Target, a DUF4352 domain-containing protein from Georgenia: MDETADFGTGLTVSLTEIVPVQGVARAPGEIAGPALAVTVEATNSSAGALSLDGVTVFVSYGQDRTPATDFEQGSAPLRGDLAAGSSATGTYVFAVPEDRRDDVRVEISYTGAAPTVAFGGSVD
Starting antibody Fv, heavy-chain then light-chain: VH: QVQLQQSGPELVRPGASVKMSCKASGYPYYMPVIHWVKQRPGQALEWIGMINLYSGSSTLNQKFRGKATLNVDKSSNTAYMQLSSLTSEDSAVYYCARLLPFDSYWGQGTTLTVSS VL: DIQMTQSPASLSASVGETVTITCRASENINKQLTWYQQKQGKSPQLLVYNADELGEGVPSRFSGSGSGTQFSLKINSLQPEDFGGYFCQHNYSKNPTFGGGTKLEVK

The predicted pose of the binder on its target:
């Protein structure tokens, strides 16, 4: 199930794609391995520009809600100002073991608002 | 290994319609998006639209509204594009593609020739 | 739509030379720009993504740079296999657009 995060300011963020990829360790503390690329679309239907800097995308997996760490390489997160009436895409890469993809959750939040569950289920 | 396998070349008359396919295989995807792209001989690539294989939701370039129709068959993981009211301007290679920032896969292309 | 303006449209060079191809976006696209190589009769092949990250298996003589609206692809020490078509594409919005292309020909 996928849902659109509506933050009430004219900004909405929706999940468009989840795909398996190979995560490449580039930053300190990253470990190469199986990952998921999560693509979202932000849309600004307000009359003025909105900052995307406050958007957070978070992935967890398993019954214990293990938080997935992210990868810098391959990511192109939402950021900067989004003009009125415009949309932008963001891509986020999260470490998710191949055998732990039967219970994946994607959550989206904006500037401290309660997160929206944009996806919950199997990615398999 | 991702593969996008496109249907074979088409030779059609002006005014007809044609339907071409793009089958995705090689891995399970969740919410996969397939893009369609046109390339006339010696010319730049032109984006036609995209479709989500899971939901069937699609977006078309305004230039192709009324020309192209995008559909999916979820059971076979296959995207379809129909082009209608064909003219010689529709003669081109048509690609389907997966377009991620770091990971793109292109089908081999379907050549459409519209000839009287 | 965000328009991508690519230059030059054609370019002649010799093996061993260094060339630069540019793309300009009509609006800010951050670093969400992809460079492709396309040999005649073939599907596009990824060279550079996110403006400056090399694709898998792409030789280090290729490099990309830029952000915002101005982007470049540089090919150092051209090899015979580098001649062909090149174009950029943005993925800043779900309606991607492509540059007009550059034909790189042997002098």
């Amino acid at each position: 199930m996928d849902e659109t995060a509506d933050f009430g300011t004219g900004l909405t963020v929706s999940l468009t794609e989840i795909v398996p990829v190979q995560g490449v360790a580039r930053a300190p503390g990253e470990i190469a391995g199986p990952a998921l690329a999560v693509t979202v679309e932000a849309t600004n239907s307000s009359a003025g520009a909105l900052s995307l800097d406050g958007v957070t995308v978070f992935v967890s997996y398993g019954q214990d809600r293990t938080p997935a760490t992210d990868f810098e390489q391959g990511s192109a997160p939402l950021r900067g100002d989004l003009a009125a009436g415009s949309s932008a895409t963001g891509t986020y890469v999260f470490a998710v073991p191949e055998d732990r993809r039967d219970d994946v959750r994607v959550e989206i939040s904006y500037t401290g608002a309660a997160p929206t569950v944009a996806f919950g289920g199997s990615v398999d | 290994q991702v593969q996008l396998q496109q249907s074979g070349p088409e030779l059609v008359r002006p005014g007809a319609s044609v339907k071409m396919s793009c089958k995705a295989s090689g891995y399970p995807y969740y919410m996969p998006v397939i893009h369609w792209v046109k390339q006339r001989p010696g010319q730049a690539l032109e984006w036609i639209g995209m479709i989500n294989l899971y939901s069937g939701s699609s977006t078309l370039n305004q230039k192709f509204r009324g020309k192209a129709t995008l559909n999916v068959d979820k059971s076979s993981n296959t995207a379809y594009m129909q082009l209608s009211s064909l003219t010689s301007e529709d003669s081109a290679v048509y690609y389907c593609a997966r377009l991620l920032p770091f990971d793109s896969y292109w089908g081999q292309g379907t050549t459409l020739t519209v000839s009287s | 739509d965000i328009q991508m303006t690519q230059s030059p449209a054609s370019l002649s060079a010799s093996v061993g030379e260094t060339v630069t191809i540019t793309c300009r976006a009509s609006e800010n696209i951050n670093k969400q720009l992809t460079w492709y190589q396309q040999k005649q009769g073939k599907s596009p092949q990824l060279l550079v993504y996110n403006a400056d990250e090399l694709g898998e298996g792409v030789p280090s003589r290729f490099s990309g740079s830029g952000s915002g609206t101005q982007f470049s692809l540089k090919i150092n020490s051209l090899q015979p296999e580098d001649f062909g078509g090149y174009f950029c594409q943005h993925n800043y919005s779900k309606n991607p657009t492509f540059g007009g292309g550059t034909k790189l020909e042997v002098k």

Residues are numbered straight along each chain as shown, not by an antibody scheme.

The antibody sits across strands of the target (T16 to G23, L36 to E41, S87 to V93) and nearby loops, including Q73 to A76 and the tail near V123. The surface is mixed: greasy patches such as V19, V21 and A88 lie beside charged E17, E41 and R79. At the start, heavy-chain F102 packs against V21, A37, G74 and V93, while light-chain K94 pairs with E41.

No binding has been measured here: every structure and every effect described is a prediction.

### Trial 1: light-chain Y92L

What if Y92, in the third light-chain loop, becomes leucine? The tyrosine packs against the target's A88, and its backbone hydrogen-bonds to T89.

The substitution is predicted to be strongly harmful, so the starting design remains the best design so far. The model finds no dependable placement for the variant, leaving no new contacts to read. Leucine is greasy but not aromatic, and the lost ring may matter against A88.

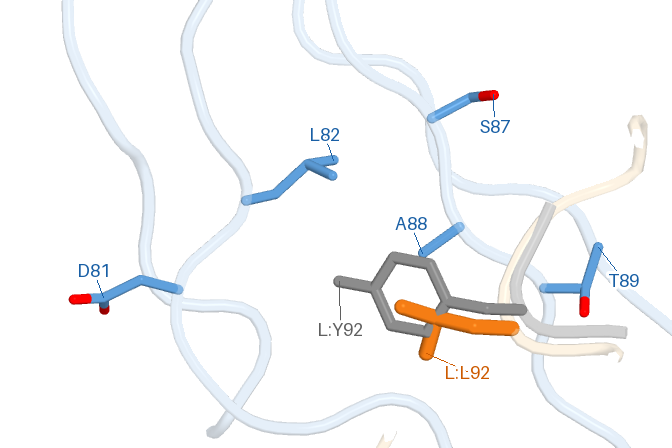
Light-chain Y92L, with the old side chain gray, the new one orange and the target's D81, L82, S87, A88 and T89 blue. Throughout, dashed lines are the polar contacts of just the one model drawn; the description keeps to bonds found in a majority of the models.

### Trial 2: heavy-chain M31Y and P101Q

Can two larger or more polar side chains find more to hold? M31, in the first heavy-chain loop, packs against the target's D2; P101, in the third, packs against T91.

Together they are predicted to be strongly harmful, and the starting design stays in place. The antibody settles in a different pose. Y31 now meets A27, P28 and E72, and Q101 meets A25, R26 and A27, with hydrogen bonds to R26, A27 and E30. New contacts evidently don't guarantee a better predicted interface, and neither substitution can be blamed alone.

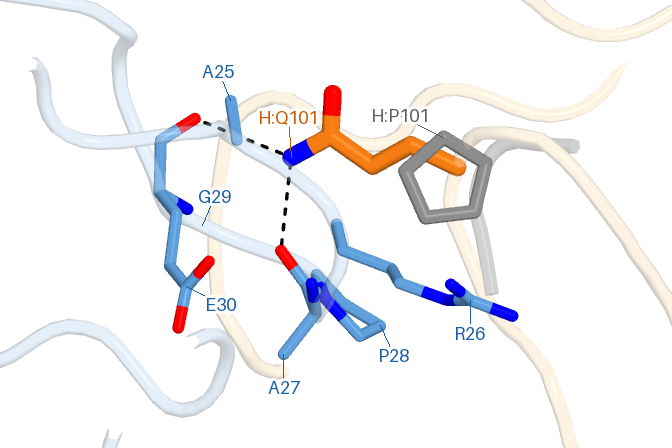
Heavy-chain P101Q, with the old binder laid onto the new pose, near the target's A25, R26, A27, P28, G29 and E30.

### Trial 3: heavy-chain Y30G and V33Q, light-chain S93R

How much can change at once? Y30 packs against the target's V123. V33 packs against E17 and hydrogen-bonds to it through its backbone. Light-chain S93 only grazes S87 and T89.

This trio is predicted to be strongly harmful, and the best design so far is unchanged. No reliable pose emerges. Glycine has no side chain to cover V123, which may contribute, but the three effects cannot be separated.

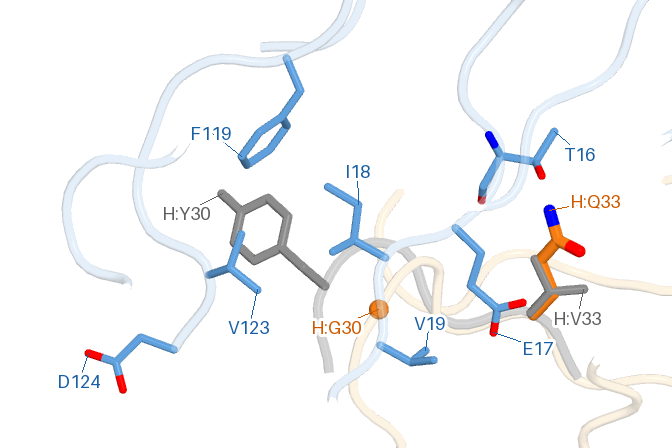
Heavy-chain Y30G and V33Q laid onto the earlier design's pose, near the target's T16, E17, I18, V19, F119, V123 and D124.

### Trial 4: light-chain N91L

Does N91, in the third light-chain loop, need its polar side chain? Its contact is a hydrogen bond from its backbone to the target's T89.

The substitution is predicted to be helpful, and this variant becomes the best design so far. Yet L91 sits only loosely by T89, heavy-chain M31 loses D2, and one of Y92's hydrogen bonds to T89 disappears. The contacts don't explain the gain.

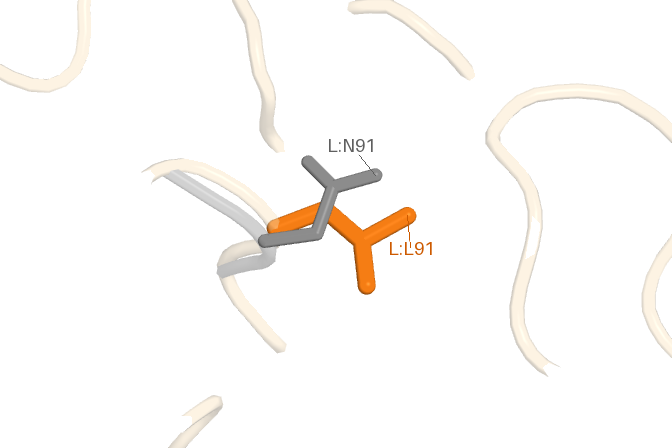
Light-chain N91L, with no target residue close enough to be drawn.

### Trial 5: heavy-chain P28I and D103G

Do residues at the margin matter? P28, in the first heavy-chain loop, lightly touches the target's D124; D103, in the third, lightly touches P20 and V21.

The pair is predicted to be strongly harmful, and the trial 4 design is kept. The variant has no trustworthy pose. Such slight contacts don't account for so large a loss, and nothing shows which substitution causes it.

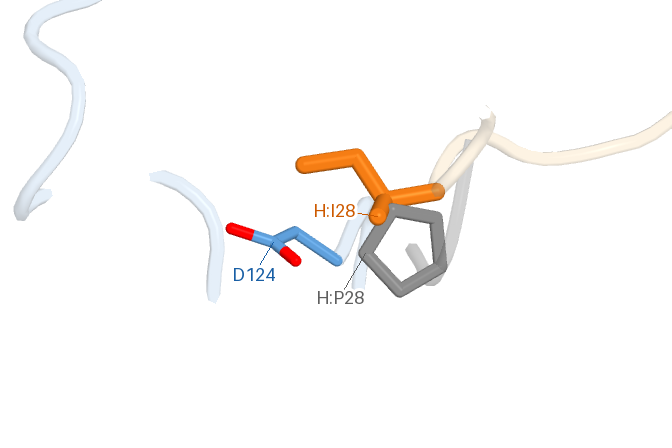
Heavy-chain P28I near the target's D124.

### Trial 6: heavy-chain Y27Q and V33N

What if two first-loop residues turn more polar? Y27 packs against the target's V19. V33 packs against E17, with a backbone hydrogen bond to it.

The pair is predicted to be helpful and is carried forward as the best design so far. Q27 has no lasting contact, while N33 keeps both of V33's contacts. Light-chain L91 and Y92 each gain a backbone hydrogen bond to T89. A polar residue may suit the neighborhood of charged E17, but the gain cannot be assigned to either substitution.

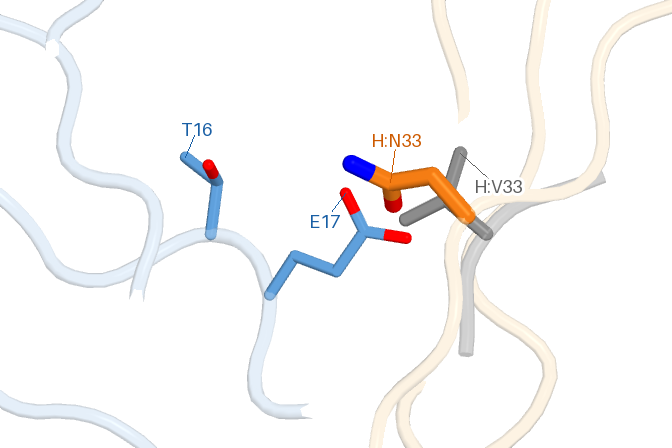
Heavy-chain V33N near the target's T16 and E17.

### Trial 7: heavy-chain S55T and D103N, light-chain Y92S

Will smaller chemical steps be tolerated? S55, in the second heavy-chain loop, has no steady contact. D103 now packs against the target's V21, and light-chain Y92 holds A88 and T89 as before.

The three are predicted to be strongly harmful, and the trial 6 design stands. Again there is no dependable pose. Serine lacks tyrosine's aromatic ring, a plausible part of the loss, though its partners may share the blame.

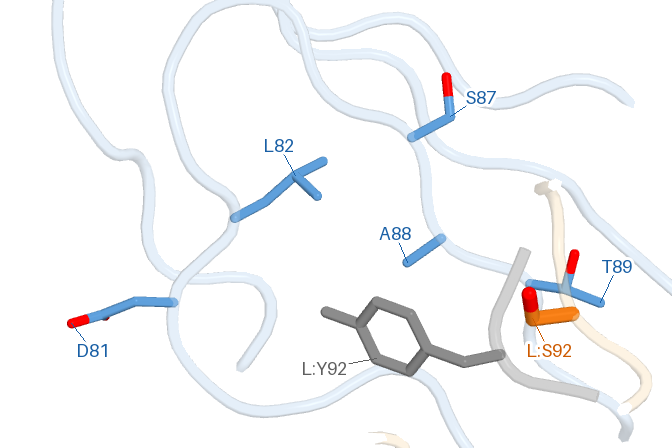
Light-chain Y92S near the target's D81, L82, S87, A88 and T89.

### Trial 8: light-chain Y92L, on the newer design

Does leucine fare differently now that the surroundings have changed? Y92 still packs against the target's A88 and hydrogen-bonds to T89 through its backbone.

It is again predicted to be strongly harmful, and the best design so far keeps its tyrosine. No firm pose appears. With leucine tested alone both times, the likeliest reading is that greasiness without an aromatic ring isn't enough here.

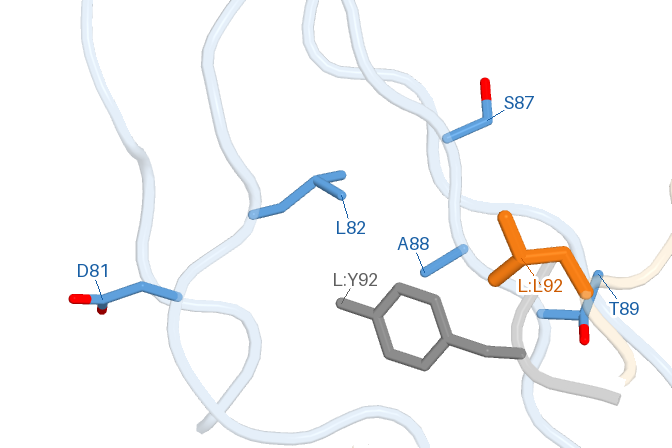
Light-chain Y92L laid onto the earlier design's pose, near the target's D81, L82, S87, A88 and T89.

### Trial 9: heavy-chain P32M

Can a longer greasy side chain do more at position 32? P32, in the first heavy-chain loop, makes only light contact with the target's E17, I18 and V19.

The substitution is predicted to be harmless, with no clear gain, so proline stays. M32 does pack against V19, as a greasy side chain plausibly would, but the added contact brings no visible benefit.

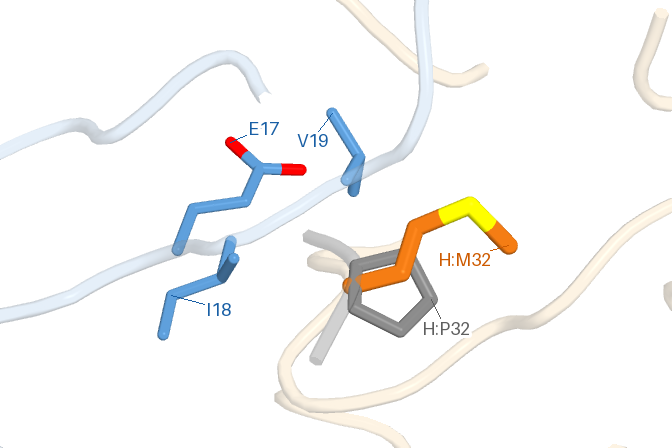
Heavy-chain P32M near the target's E17, I18 and V19.

### Trial 10: light-chain K31E

What does reversing a charge do near the target's R79? K31, in the first light-chain loop, has no steady contact.

The switch is predicted to be harmless, and the best design so far is not replaced. E31 forms a salt bridge with R79, as opposite charges would allow. Elsewhere, heavy-chain R98 loses a hydrogen bond to the backbone of P20, which may offset the gain.

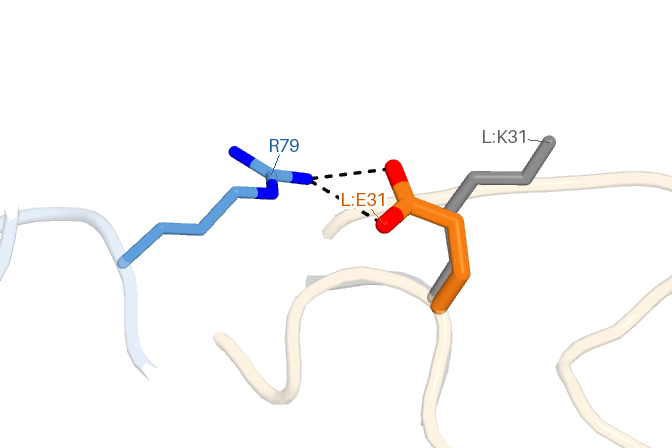
Light-chain K31E near the target's R79.

### Trial 11: heavy-chain L100I

Are two greasy side chains of equal size interchangeable? L100, in the third heavy-chain loop, lies loosely among the target's E17, V19, V21, A37, T39 and T91.

The substitution is predicted to be harmful, though not drastically, and L100 is retained. I100 packs against V19, and heavy-chain Y29 gains V123. These contacts don't explain the decline.

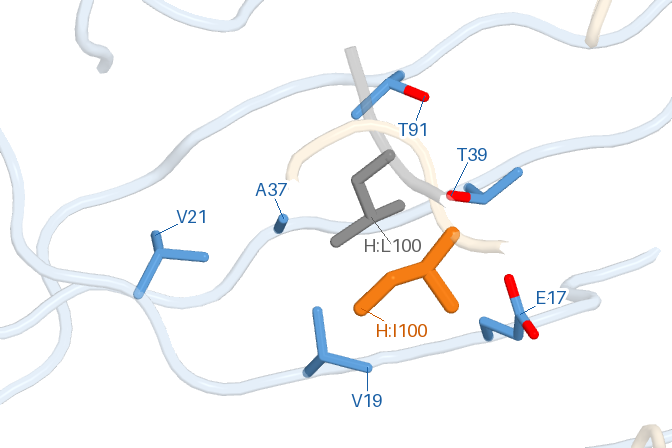
Heavy-chain L100I near the target's E17, V19, V21, A37, T39 and T91.

### Trial 12: heavy-chain M31R and L100I, light-chain Y49R

What if isoleucine returns alongside two arginines? M31 now packs against the target's M1 and I18, with a backbone-to-backbone hydrogen bond to I18. L100 sits loosely as before, and light-chain Y49 hydrogen-bonds to Q73.

The trio is predicted to be helpful and becomes the best design so far. R31 packs against M1 and F119, keeps the I18 bond, and reaches the backbone of S122 and V123. R49 retains the bond to Q73, and N33's side chain now hydrogen-bonds to E17. Arginine's long, polar side chain may help at 31, but the combination leaves its share unproven.

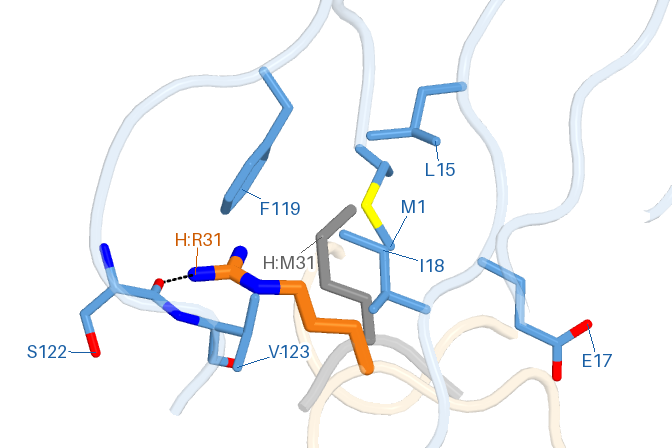
Heavy-chain M31R near the target's M1, L15, E17, I18, F119, S122 and V123.

### Trial 13: heavy-chain Y30E, light-chain K94G

Can both edges of the interface be altered? Y30 now packs against the target's V19, P20, L36, R101, V123 and D124, and hydrogen-bonds to R101. Light-chain K94 packs against E41 and forms a salt bridge with it.

The pair is predicted to be strongly harmful, so the trial 12 design remains. No credible pose is found. Glycine cannot supply the positive charge that pairs with E41, a likely contributor, but the two effects remain tangled.

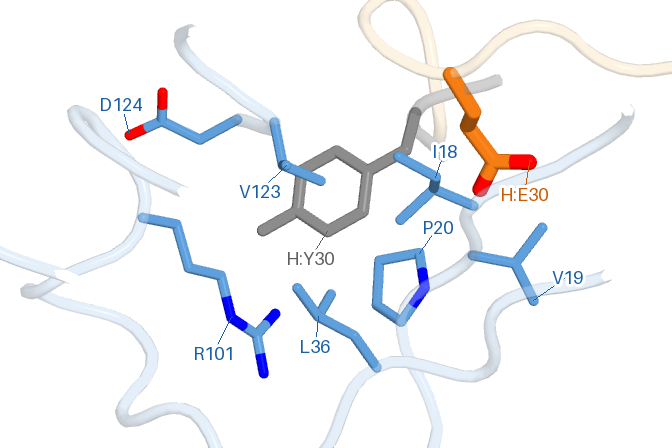
Heavy-chain Y30E near the target's I18, V19, P20, L36, R101, V123 and D124.

### Trial 14: heavy-chain P101S

Does P101 matter by itself? In the third heavy-chain loop, it packs against the target's A76 and T91.

Changing it to serine is predicted to be strongly harmful, and proline is kept. The model offers no stable pose. Serine is smaller and more polar, so it probably covers this patch less well.

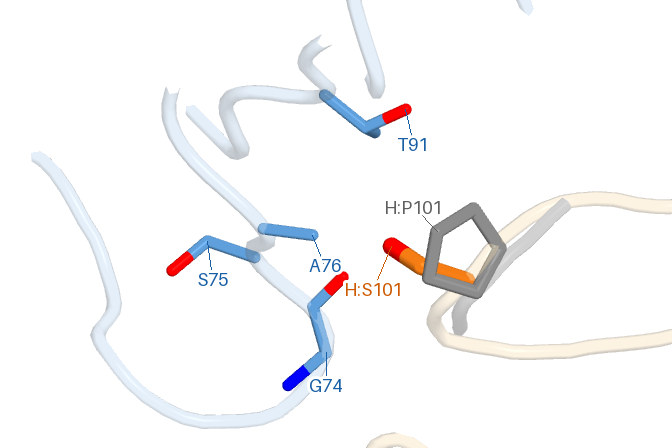
Heavy-chain P101S laid onto the earlier design's pose, near the target's G74, S75, A76 and T91.

### Trial 15: light-chain E53D

Can an acid be shortened without cost? E53, in the second light-chain loop, packs against the target's Q73, and its side chain hydrogen-bonds to the backbone of G74.

The substitution is predicted to be harmless, but it earns no promotion. D53 packs against Q73 and hydrogen-bonds to it. Heavy-chain R31 gains a salt bridge with E3 and F102 gains V93, while light-chain R49 loses Q73. Keeping the negative charge may explain the tolerance.

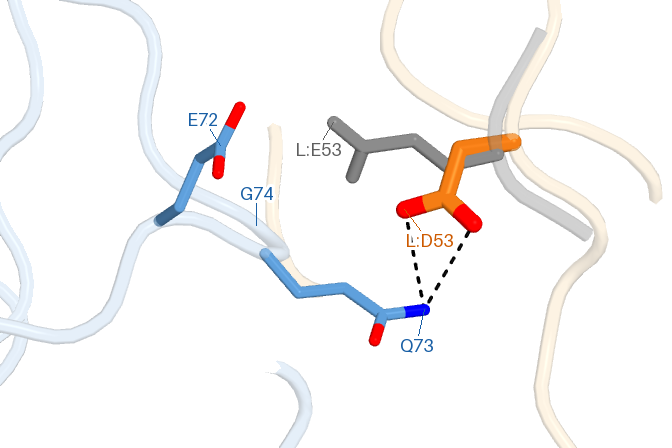
Light-chain E53D near the target's E72, Q73 and G74.

### Trial 16: heavy-chain Y30N and F102V, light-chain K94Y

What if three contact residues change together? Y30 and K94 hold the contacts described in trial 13. F102 packs against the target's V21, Q22, G23, Q73 and G74.

The trio is predicted to be strongly harmful, and the best design so far is unchanged. No convincing pose results. Two aromatic rings and a positive charge vanish from the contact surface, a reasonable explanation that cannot be divided among the three.

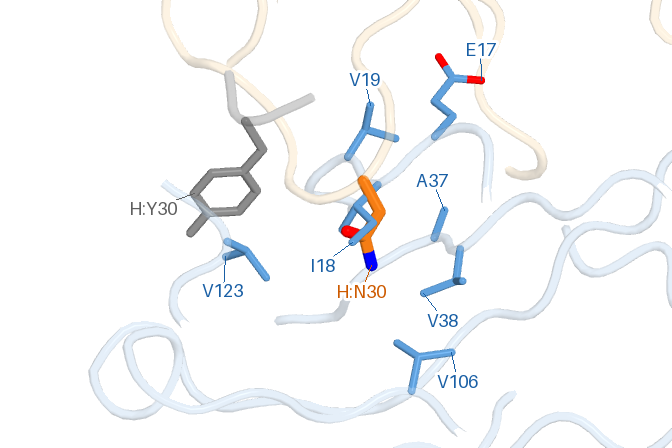
Heavy-chain Y30N laid onto the earlier design's pose, near the target's E17, I18, V19, A37, V38, V106 and V123.

### What this target wants from a binder

The overall best is the trial 12 design, predicted to bind far better than the start. It carries heavy-chain Y27Q, M31R, V33N and L100I, and light-chain Y49R and N91L.

Final antibody Fv, heavy-chain then light-chain: VH: QVQLQQSGPELVRPGASVKMSCKASGQPYYRPNIHWVKQRPGQALEWIGMINLYSGSSTLNQKFRGKATLNVDKSSNTAYMQLSSLTSEDSAVYYCARLIPFDSYWGQGTTLTVSS VL: DIQMTQSPASLSASVGETVTITCRASENINKQLTWYQQKQGKSPQLLVRNADELGEGVPSRFSGSGSGTQFSLKINSLQPEDFGGYFCQHLYSKNPTFGGGTKLEVK

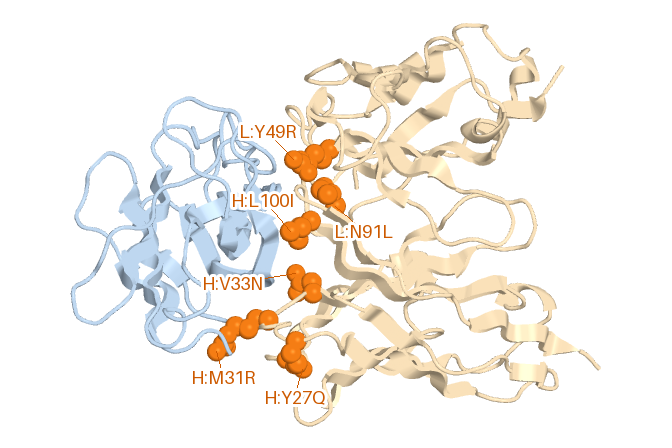
The whole final complex, with the target pale blue, the binder pale orange and the side chains that differ from the start shown as orange spheres.

The predictions most clearly favor keeping two residues. Light-chain 92 wants tyrosine against A88 and T89, since leucine fails alone twice. Heavy-chain 101 wants proline against A76 and T91, since serine fails alone.

With less certainty, because the changes came in groups, they favor an aromatic residue at heavy-chain 30 and 102, and a positive charge at light-chain 94 facing E41. Asparagine at heavy-chain 33 and arginine at 31 appear in improved combinations, with contacts to E17 and the tail. Light-chain 91 accepts leucine, the one gain isolated to a single substitution.

Heavy-chain 32 and light-chain 31 and 53 tolerate the single changes tried. Heavy-chain L100I depends on its company: harmful alone, yet part of a helpful trio. Heavy-chain D103 appears only in failed groups, so changing it is a risk of unknown size.

What to avoid is stripping the ring from light-chain 92, replacing heavy-chain P101 with a polar residue, or altering several contact residues at once. Nor should new contacts be taken as proof of progress: trials 2, 9 and 11 all add some without a predicted gain.